Engineer: The target is a DUF6894 domain-containing protein from Bosea, with this sequence: MPTYNVRMDVGEGPDGGEPMEFSDASAARRDAQIAMTEMARDHIPGKRKAHLAVEIDDDRGAAIYRAKLEFSGYDGEEPETDPEQQLPNGPRE

The starting minibinder is: SLSPAELRRMFPSMVRAARRAYGPEDGEAERRIREAEEAFARAGDDVEAQKRVAREFALRMLKPNPIVQQDFLKRLA

Computed backbone of the complex, before any changes:
Amino acid sequence: MPTYNVRMDVGEGPDGGEPMEFSDASAARRDAQIAMTEMARDHIPGKRKAHLAVEIDDDRGAAIYRAKLEFSGYDGEEPETDPEQQLPNGPRE
Amino acid sequence: SLSPAELRRMFPSMVRAARRAYGPEDGEAERRIREAEEAFARAGDDVEAQKRVAREFALRMLKPNPIVQQDFLKRLA
């Protein structure tokens, strides 16, 4: 079975990756989608924010799949943006 | 470091993932899951025994979902 390189980020930045075998790119993609749901169930409870990501490359290093999930929740209304987080030197939206 | 309470929360999540991967009709998988649950219960509050059972379970039973498997193995390290 072909080997793919899979990197995960569960909120602490991307890891170094692991080789994993899948029958083809579609199987790798489907497993990443399943994993995103499992990781969300385990990593979101108790947090106001969560960032989860999976990156899959083939054995030549070519990107075949990227998935990202961003979660944020608030008690009541969405909090005001912290003024310190709005840096004047970067692009403004 | 993981506590016994954290491991008691994590291990059922691992079991749920394994059950999703194999399906309800896989009698061998269900037997192995129940054996691991019994071994985990026998560990009591012995964190090293709990981790050993959980790590072996992840290696054996989470193979169908390698990405989920790796996430649990990193948490157990």
């Amino acid at each position: 079975m072909p080997t793919y390189n899979v990197r995960m980020d569960v909120g602490e930045g991307p890891d170094g990756g692991e080789p994993m075998e899948f029958s083809d790119a579609s199987a790798a993609r489907r497993d990443a989608q399943i994993a995103m749901t499992e990781m969300a169930r385990d990593h979101i409870p108790g947090k106001r924010k969560a960032h989860l990501a999976v990156e899959i490359d083939d054995d030549r290093g070519a990107a075949i799949y990227r998935a990202k999930l961003e979660f944020s929740g608030y008690d009541g209304e969405e909090p005001e943006t912290d003024p310190e987080q709005q840096l004047p030197n970067g692009p403004r939206e | 470091s993981l506590s016994p309470a954290e491991l008691r929360r994590m291990f059922p999540s691992m079991v749920r993932a394994a059950r999703r991967a194999y399906g309800p009709e896989d009698g061998e998988a269900e037997r192995r899951i129940r054996e691991a649950e019994e071994a985990f219960a026998r560990a009591g509050d012995d964190v090293e025994a709990q981790k050993r059972v959980a790590r072996e379970f992840a290696l054996r039973m989470l193979k169908p979902n390698p990405i989920v498997q790796q996430d649990f193995l990193k948490r157990l390290a």

Analyst: Every structure and every gain, loss or neutral effect described here is computed, not measured.

Engineer: The first step mutates binder Ile67 to Val in helix 4. The isoleucine sits against target Val6, Met8, Met20, Ala32, Ala35 and Val54. Should I expect this to leave binding intact, or change it?

Analyst: Expect a change, much for the worse. The variant has no reliable bound pose. Valine is one carbon smaller and may underfill this hydrophobic pocket.

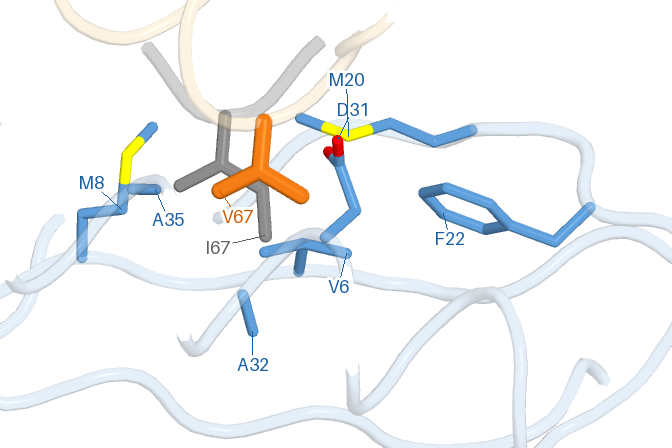
Binder Ile67 to Val, old side chain gray and new orange, with target residues including Val6, Met20 and Ala35 in blue. Each close-up shows one of several predicted models, with close polar atoms joined by dashes; a bond that most other predictions lack is treated as absent in the text.

Engineer: Binder Lys74, in helix 4, forms a salt bridge with target Asp15. Is the Lys74 to Arg variant predicted to be the better binder?

Analyst: No, predicted comparable, so lysine stays. Arginine bridges to both Asp15 and Glu18 of the target, but competition from water may offset the extra pairing.

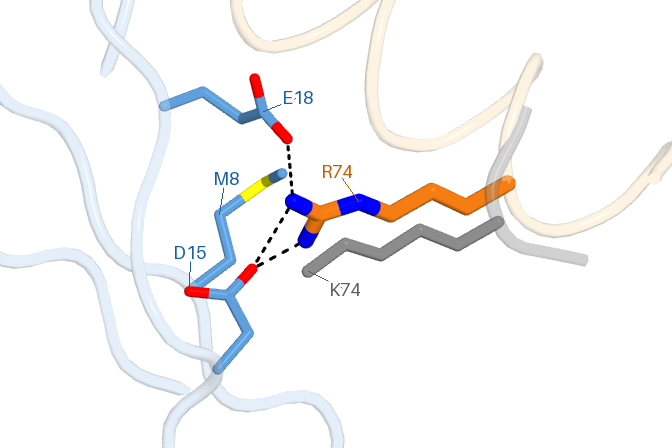
Binder Lys74 to Arg, with target Met8, Asp15 and Glu18.

Engineer: Back in the target's hydrophobic pocket, is binding diminished by binder Ile67 to Asn?

Analyst: Yes, the predicted loss is large, and no dependable pose emerges. Burying a polar amide among nonpolar side chains is probably costly.

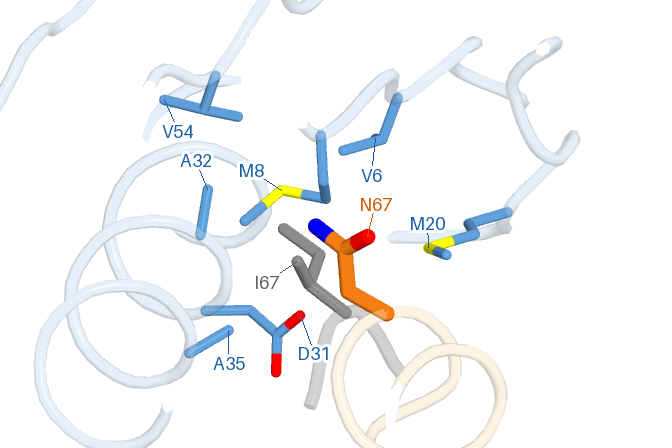
Binder Ile67 to Asn, with target residues including Val6, Met8 and Val54.

Engineer: Binder loop residue Asn65 hydrogen-bonds to target Asp31. Would Asn65 to Ser make the binder better?

Analyst: Probably not; predicted binding looks unchanged, and asparagine stays. Serine also bonds to Asp31, which may be why it can substitute here.

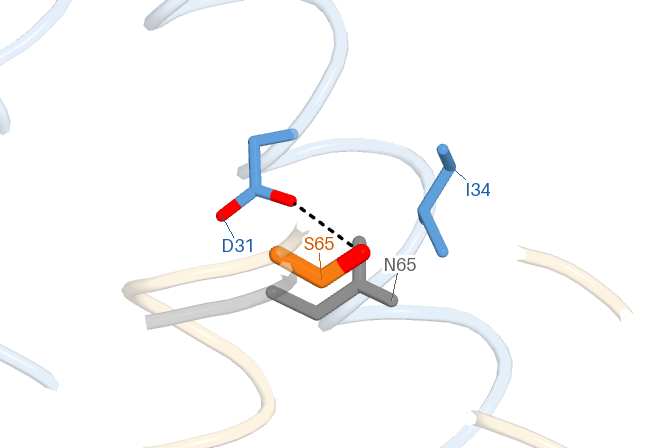
Binder Asn65 to Ser, with target Asp31 and Ile34.

Engineer: Binder Ala21, in helix 1, has no consistent contact with the target. What is the expected outcome of Ala21 to Gly?

Analyst: Improved binding is expected, and this becomes the current lead. Glycine makes no lasting contact either, but binder Arg16 gains a salt bridge to target Glu38, and binder Arg20 settles against target Ile34, no longer near the like-charged Arg41. Binder Asn65 loses its bond to target Asp31. Removing the methyl may let helix 1 seat differently.

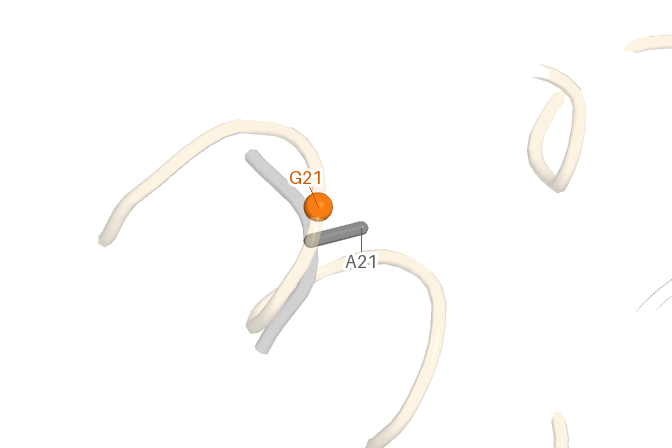
Binder Ala21 to Gly, with no target residue near enough to draw.

Engineer: Binder Val68, in helix 4, rests on target Ala35 and Glu38. True or false: Val68 to Leu weakens binding.

Analyst: False; predicted binding hardly shifts, and valine stays. Leucine touches the same residues, suggesting room for either. Binder Asn65 regains its bond to target Asp31, while binder Arg16 loses a salt bridge to target Asp42.

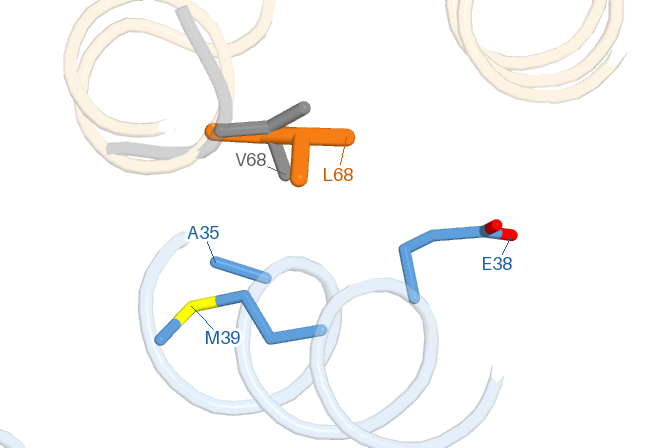
Binder Val68 to Leu, with target Ala35, Glu38 and Met39.

Engineer: Binder Arg20, in helix 1, now lies against target Ile34. Should I expect Arg20 to Glu to preserve binding, or change it?

Analyst: Expect a change for the worse. Glutamate finds no stable contact, and the links from binder Arg16 to target Asp42 and binder Asp71 to target His43 disappear. In this arrangement, the shorter side chain may not reach Ile34.

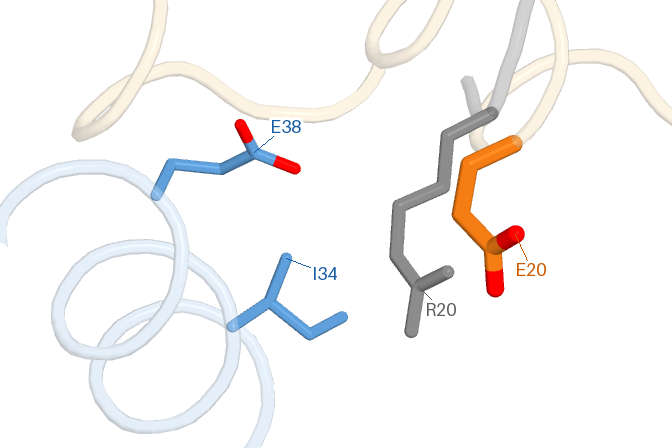
Binder Arg20 to Glu, with target Ile34 and Glu38.

Engineer: Binder Ser13, in helix 1, hydrogen-bonds to target Asp42. Is the Ser13 to Thr variant predicted to bind better?

Analyst: No, predicted far worse, with no trustworthy placement on the target. Threonine keeps the hydroxyl, so its added methyl may crowd the site or suit the helix poorly.

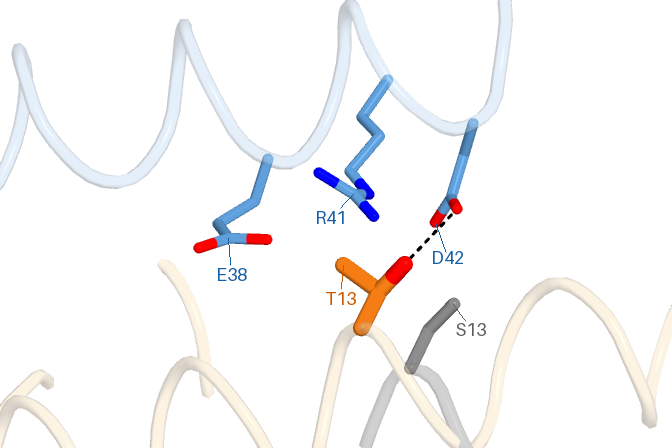
Binder Ser13 to Thr, with target Glu38, Arg41 and Asp42.

Engineer: In the current lead, binder Ile67 touches target Val6, Met8, Met20, Phe22, Asp31, Ala32 and Ala35, with a backbone hydrogen bond to Asp31. Does Ile67 to Val diminish binding here?

Analyst: Yes, predicted binding drops sharply, again without a convincing pose. Binder Gly21 apparently does not make up for the smaller side chain.

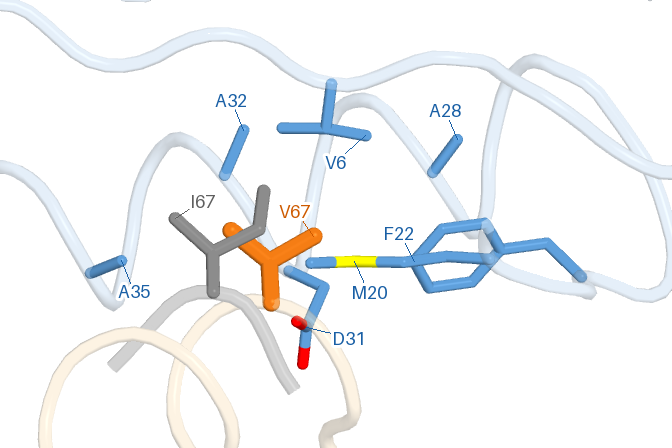
Binder Ile67 to Val, with target residues including Met20, Phe22 and Ala32.

Engineer: Binder Asn65 now only grazes target Asp31. Would Asn65 to Ser improve the current lead?

Analyst: Probably not; this time it is predicted worse. Serine also just grazes Asp31, and the links from binder Arg16 to target Glu38 and binder Asn65's helix 4 neighbour Asp71 to target His43 are lost. Serine may be tolerated only where it can hydrogen-bond, as in the starting design.

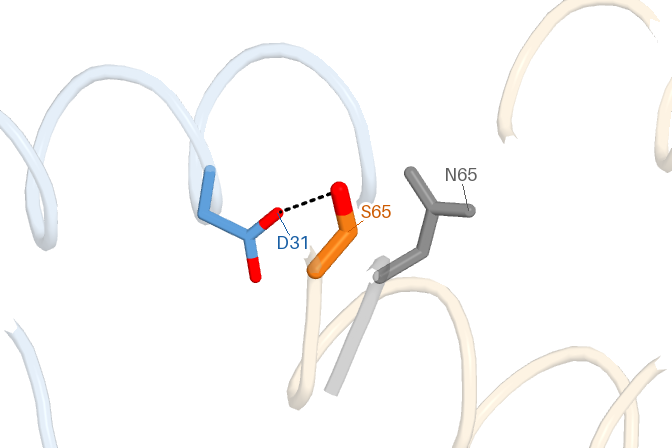
Binder Asn65 to Ser, with target Asp31.

Engineer: Binder Ile67 still fills the target's pocket. What is the expected outcome of Ile67 to Asn in the current lead?

Analyst: Greatly diminished binding is expected. Once more the pose is unresolved, consistent with a pocket that needs a nonpolar occupant.

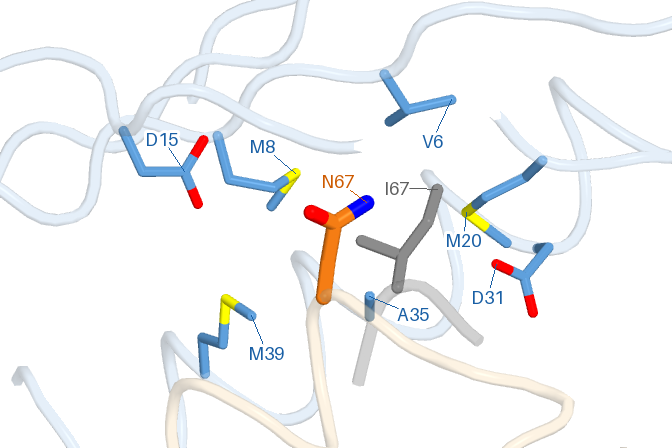
Binder Ile67 to Asn, with target residues including Val6, Met8 and Met20.

Engineer: Returning to binder Ser13 and its bond to target Asp42, true or false: Ser13 to Ala weakens binding.

Analyst: True, it is predicted weaker, though less drastically than with threonine. Alanine only brushes Asp42, and binder Arg16 loses its salt bridge there. The position seems to need both small size and a hydroxyl.

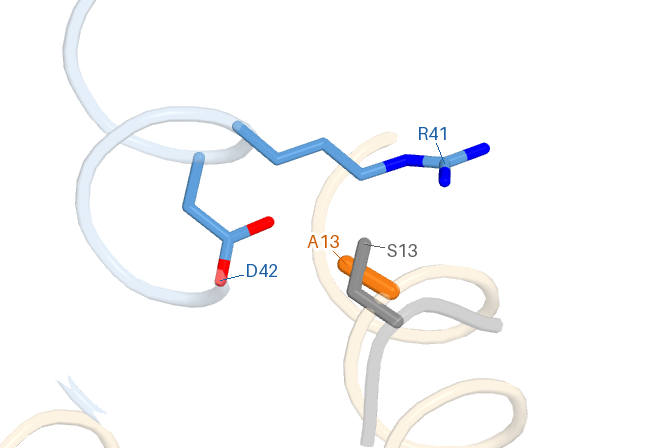
Binder Ser13 to Ala, with target Arg41 and Asp42.

Engineer: The next step is binder Asn65 to Phe, where asparagine scarcely meets target Asp31. Should I expect binding to hold, or change?

Analyst: Expect a change for the better, so Phe65 joins Gly21 in the current lead. The ring only skims target Arg30 and Asp31, but binder Arg20 and Gly21 gain backbone hydrogen bonds to Arg30. Binder Ser13 switches from target Asp42 to Glu38, while binder Arg16 lets go of Asp42 and binder Val68 of Glu38. The benefit may come from a shift in how the binder sits.

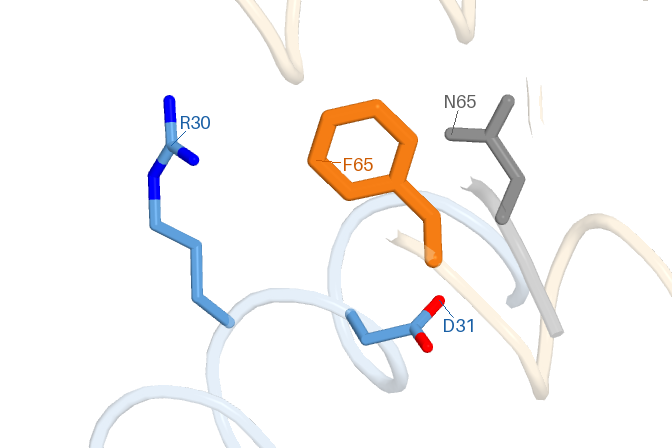
Binder Asn65 to Phe, with target Arg30 and Asp31.

Engineer: Binder Ala17, in helix 1, lightly touches target Ile34 and Glu38. Is the Ala17 to Met variant predicted to be the better binder?

Analyst: No, predicted worse. Methionine presses against Glu38 and packing grows elsewhere, but binder Ser13 loses its bond to Glu38, and the backbone bonds to target Arg30 vanish. The bulk may wedge helix 1 away.

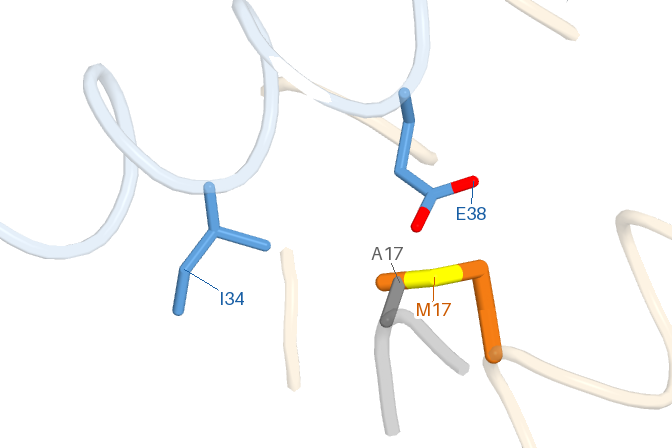
Binder Ala17 to Met, with target Ile34 and Glu38.

Engineer: Binder Arg16, in helix 1, pairs with target Glu38 and lies against target Arg41 despite their like charges. Is binding diminished in the Arg16 to Lys variant?

Analyst: Yes, predicted binding falls. Lysine hardly reaches Glu38, and binder Ser13 trades Glu38 for Arg41. Arginine's length and flat guanidinium group probably matter beyond its charge.

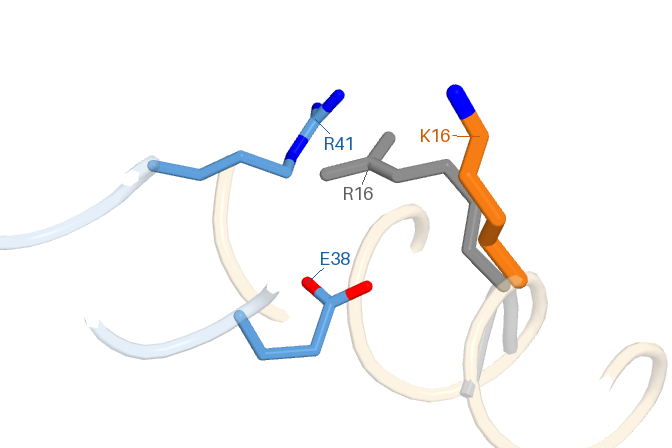
Binder Arg16 to Lys, with target Glu38 and Arg41.

Engineer: Binder Phe65 has only glancing contact with target Arg30 and Asp31. Would Phe65 to His make the binder better?

Analyst: Probably not; the prediction is far worse. Histidine packs against Asp31 and hydrogen-bonds to it, yet the backbone bonds from binder Arg20 and Gly21 to target Arg30, and from binder Val68 to Asp31, are lost. The new bond may favor a poorer overall seating.

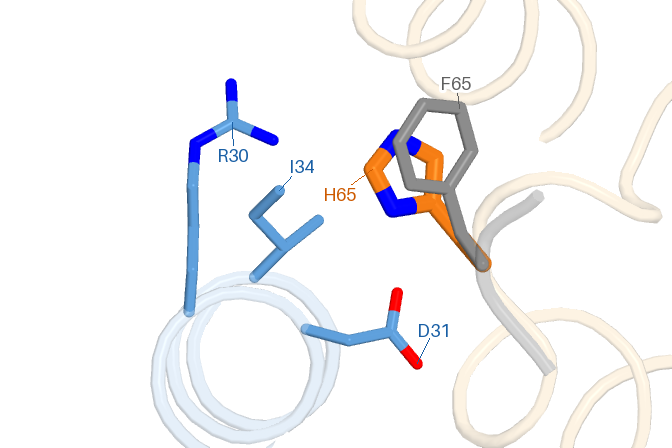
Binder Phe65 to His, with target Arg30, Asp31 and Ile34.

Engineer: Binder Ile67 keeps its pocket contacts, including target Met20 and Phe22. What is the expected outcome of Ile67 to Tyr?

Analyst: Much weaker binding is expected, with no credible bound pose. Tyrosine is probably too large for a pocket that seems closely matched to isoleucine.

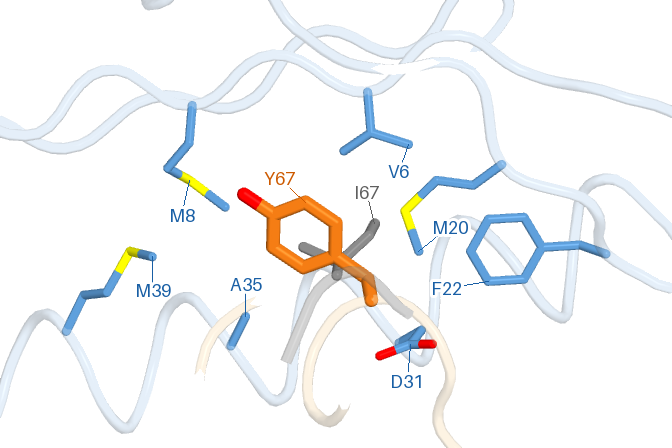
Binder Ile67 to Tyr, with target residues including Met20, Phe22 and Met39.

Engineer: Binder Pro24 sits in a loop, without persistent target contact. True or false: Pro24 to Glu weakens binding.

Analyst: False; computed binding barely moves, and proline stays. Binder Arg20 gains a hydrogen bond to target Thr37, but glutamate itself does not engage the target, which may explain the neutral result.

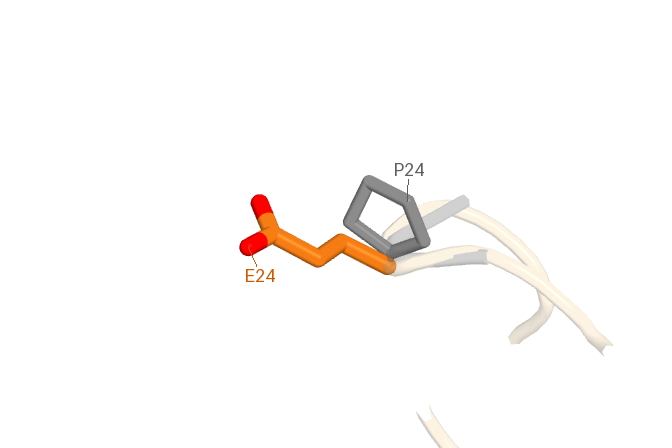
Binder Pro24 to Glu, with no target residue near enough to draw.

Engineer: Binder Arg20 now has a backbone bond to target Arg30 as well as its contact with Ile34. Should I expect Arg20 to Glu to leave binding intact here, or change it?

Analyst: Expect a change for the better, making this the current lead. Glutamate keeps both contacts, whereas it found none before binder Phe65 arrived. The backbone bond may now hold it in place, with its negative charge suiting nearby Arg30, although no salt bridge appears.

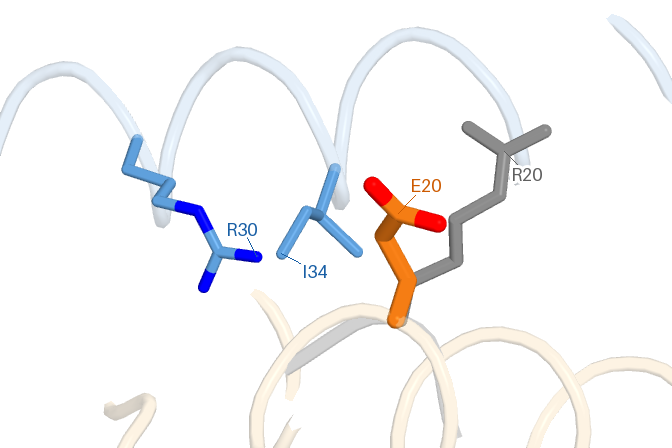
Binder Arg20 to Glu, with target Arg30 and Ile34.

Engineer: Which design comes out best overall?

Analyst: The one carrying Ala21 to Gly, Asn65 to Phe and Arg20 to Glu. It is predicted to bind far better than the start, with a confidently modelled interface. Its sequence is: SLSPAELRRMFPSMVRAAREGYGPEDGEAERRIREAEEAFARAGDDVEAQKRVAREFALRMLKPFPIVQQDFLKRLA

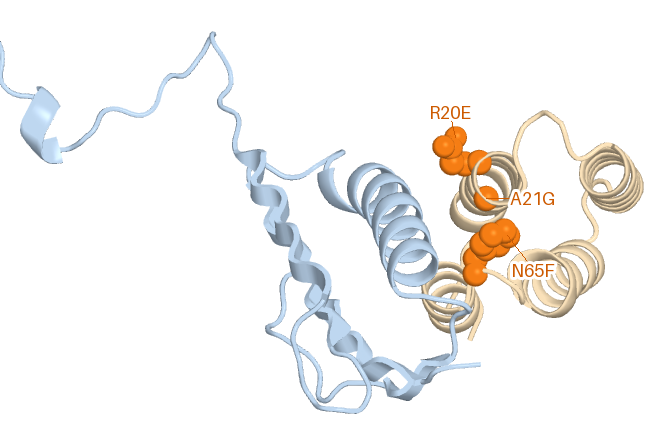
The final complex, target pale blue and binder pale orange, with side chains that differ from the start as orange spheres.

Engineer: What does this target want from a binder?

Analyst: The predictions favor isoleucine at binder position 67, in the pocket lined by target Val6, Met20, Phe22, Ala32 and Ala35. Around it, binder Pro66 and Gln70 cover target Met20, binder Asp71 and Phe72 meet target Met39 and Glu38 respectively, and binder Arg75 pairs with target Asp42, though no mutation tests these. Binder position 68 accepts valine or leucine, and 74 lysine or arginine, where tried.

On binder helix 1, they favor a small hydroxyl at 13 and arginine at 16, both engaging target Glu38, with a small residue at 17 and glycine at 21. Phenylalanine at binder position 65 accompanies backbone bonds to target Arg30, and glutamate at binder position 20 helps only in that setting.

They disfavor valine, asparagine or tyrosine at binder position 67, threonine or alanine at 13, lysine at 16, methionine at 17 and histidine at 65. Added contacts look like a poor trade when they cost the backbone bonds to target Arg30.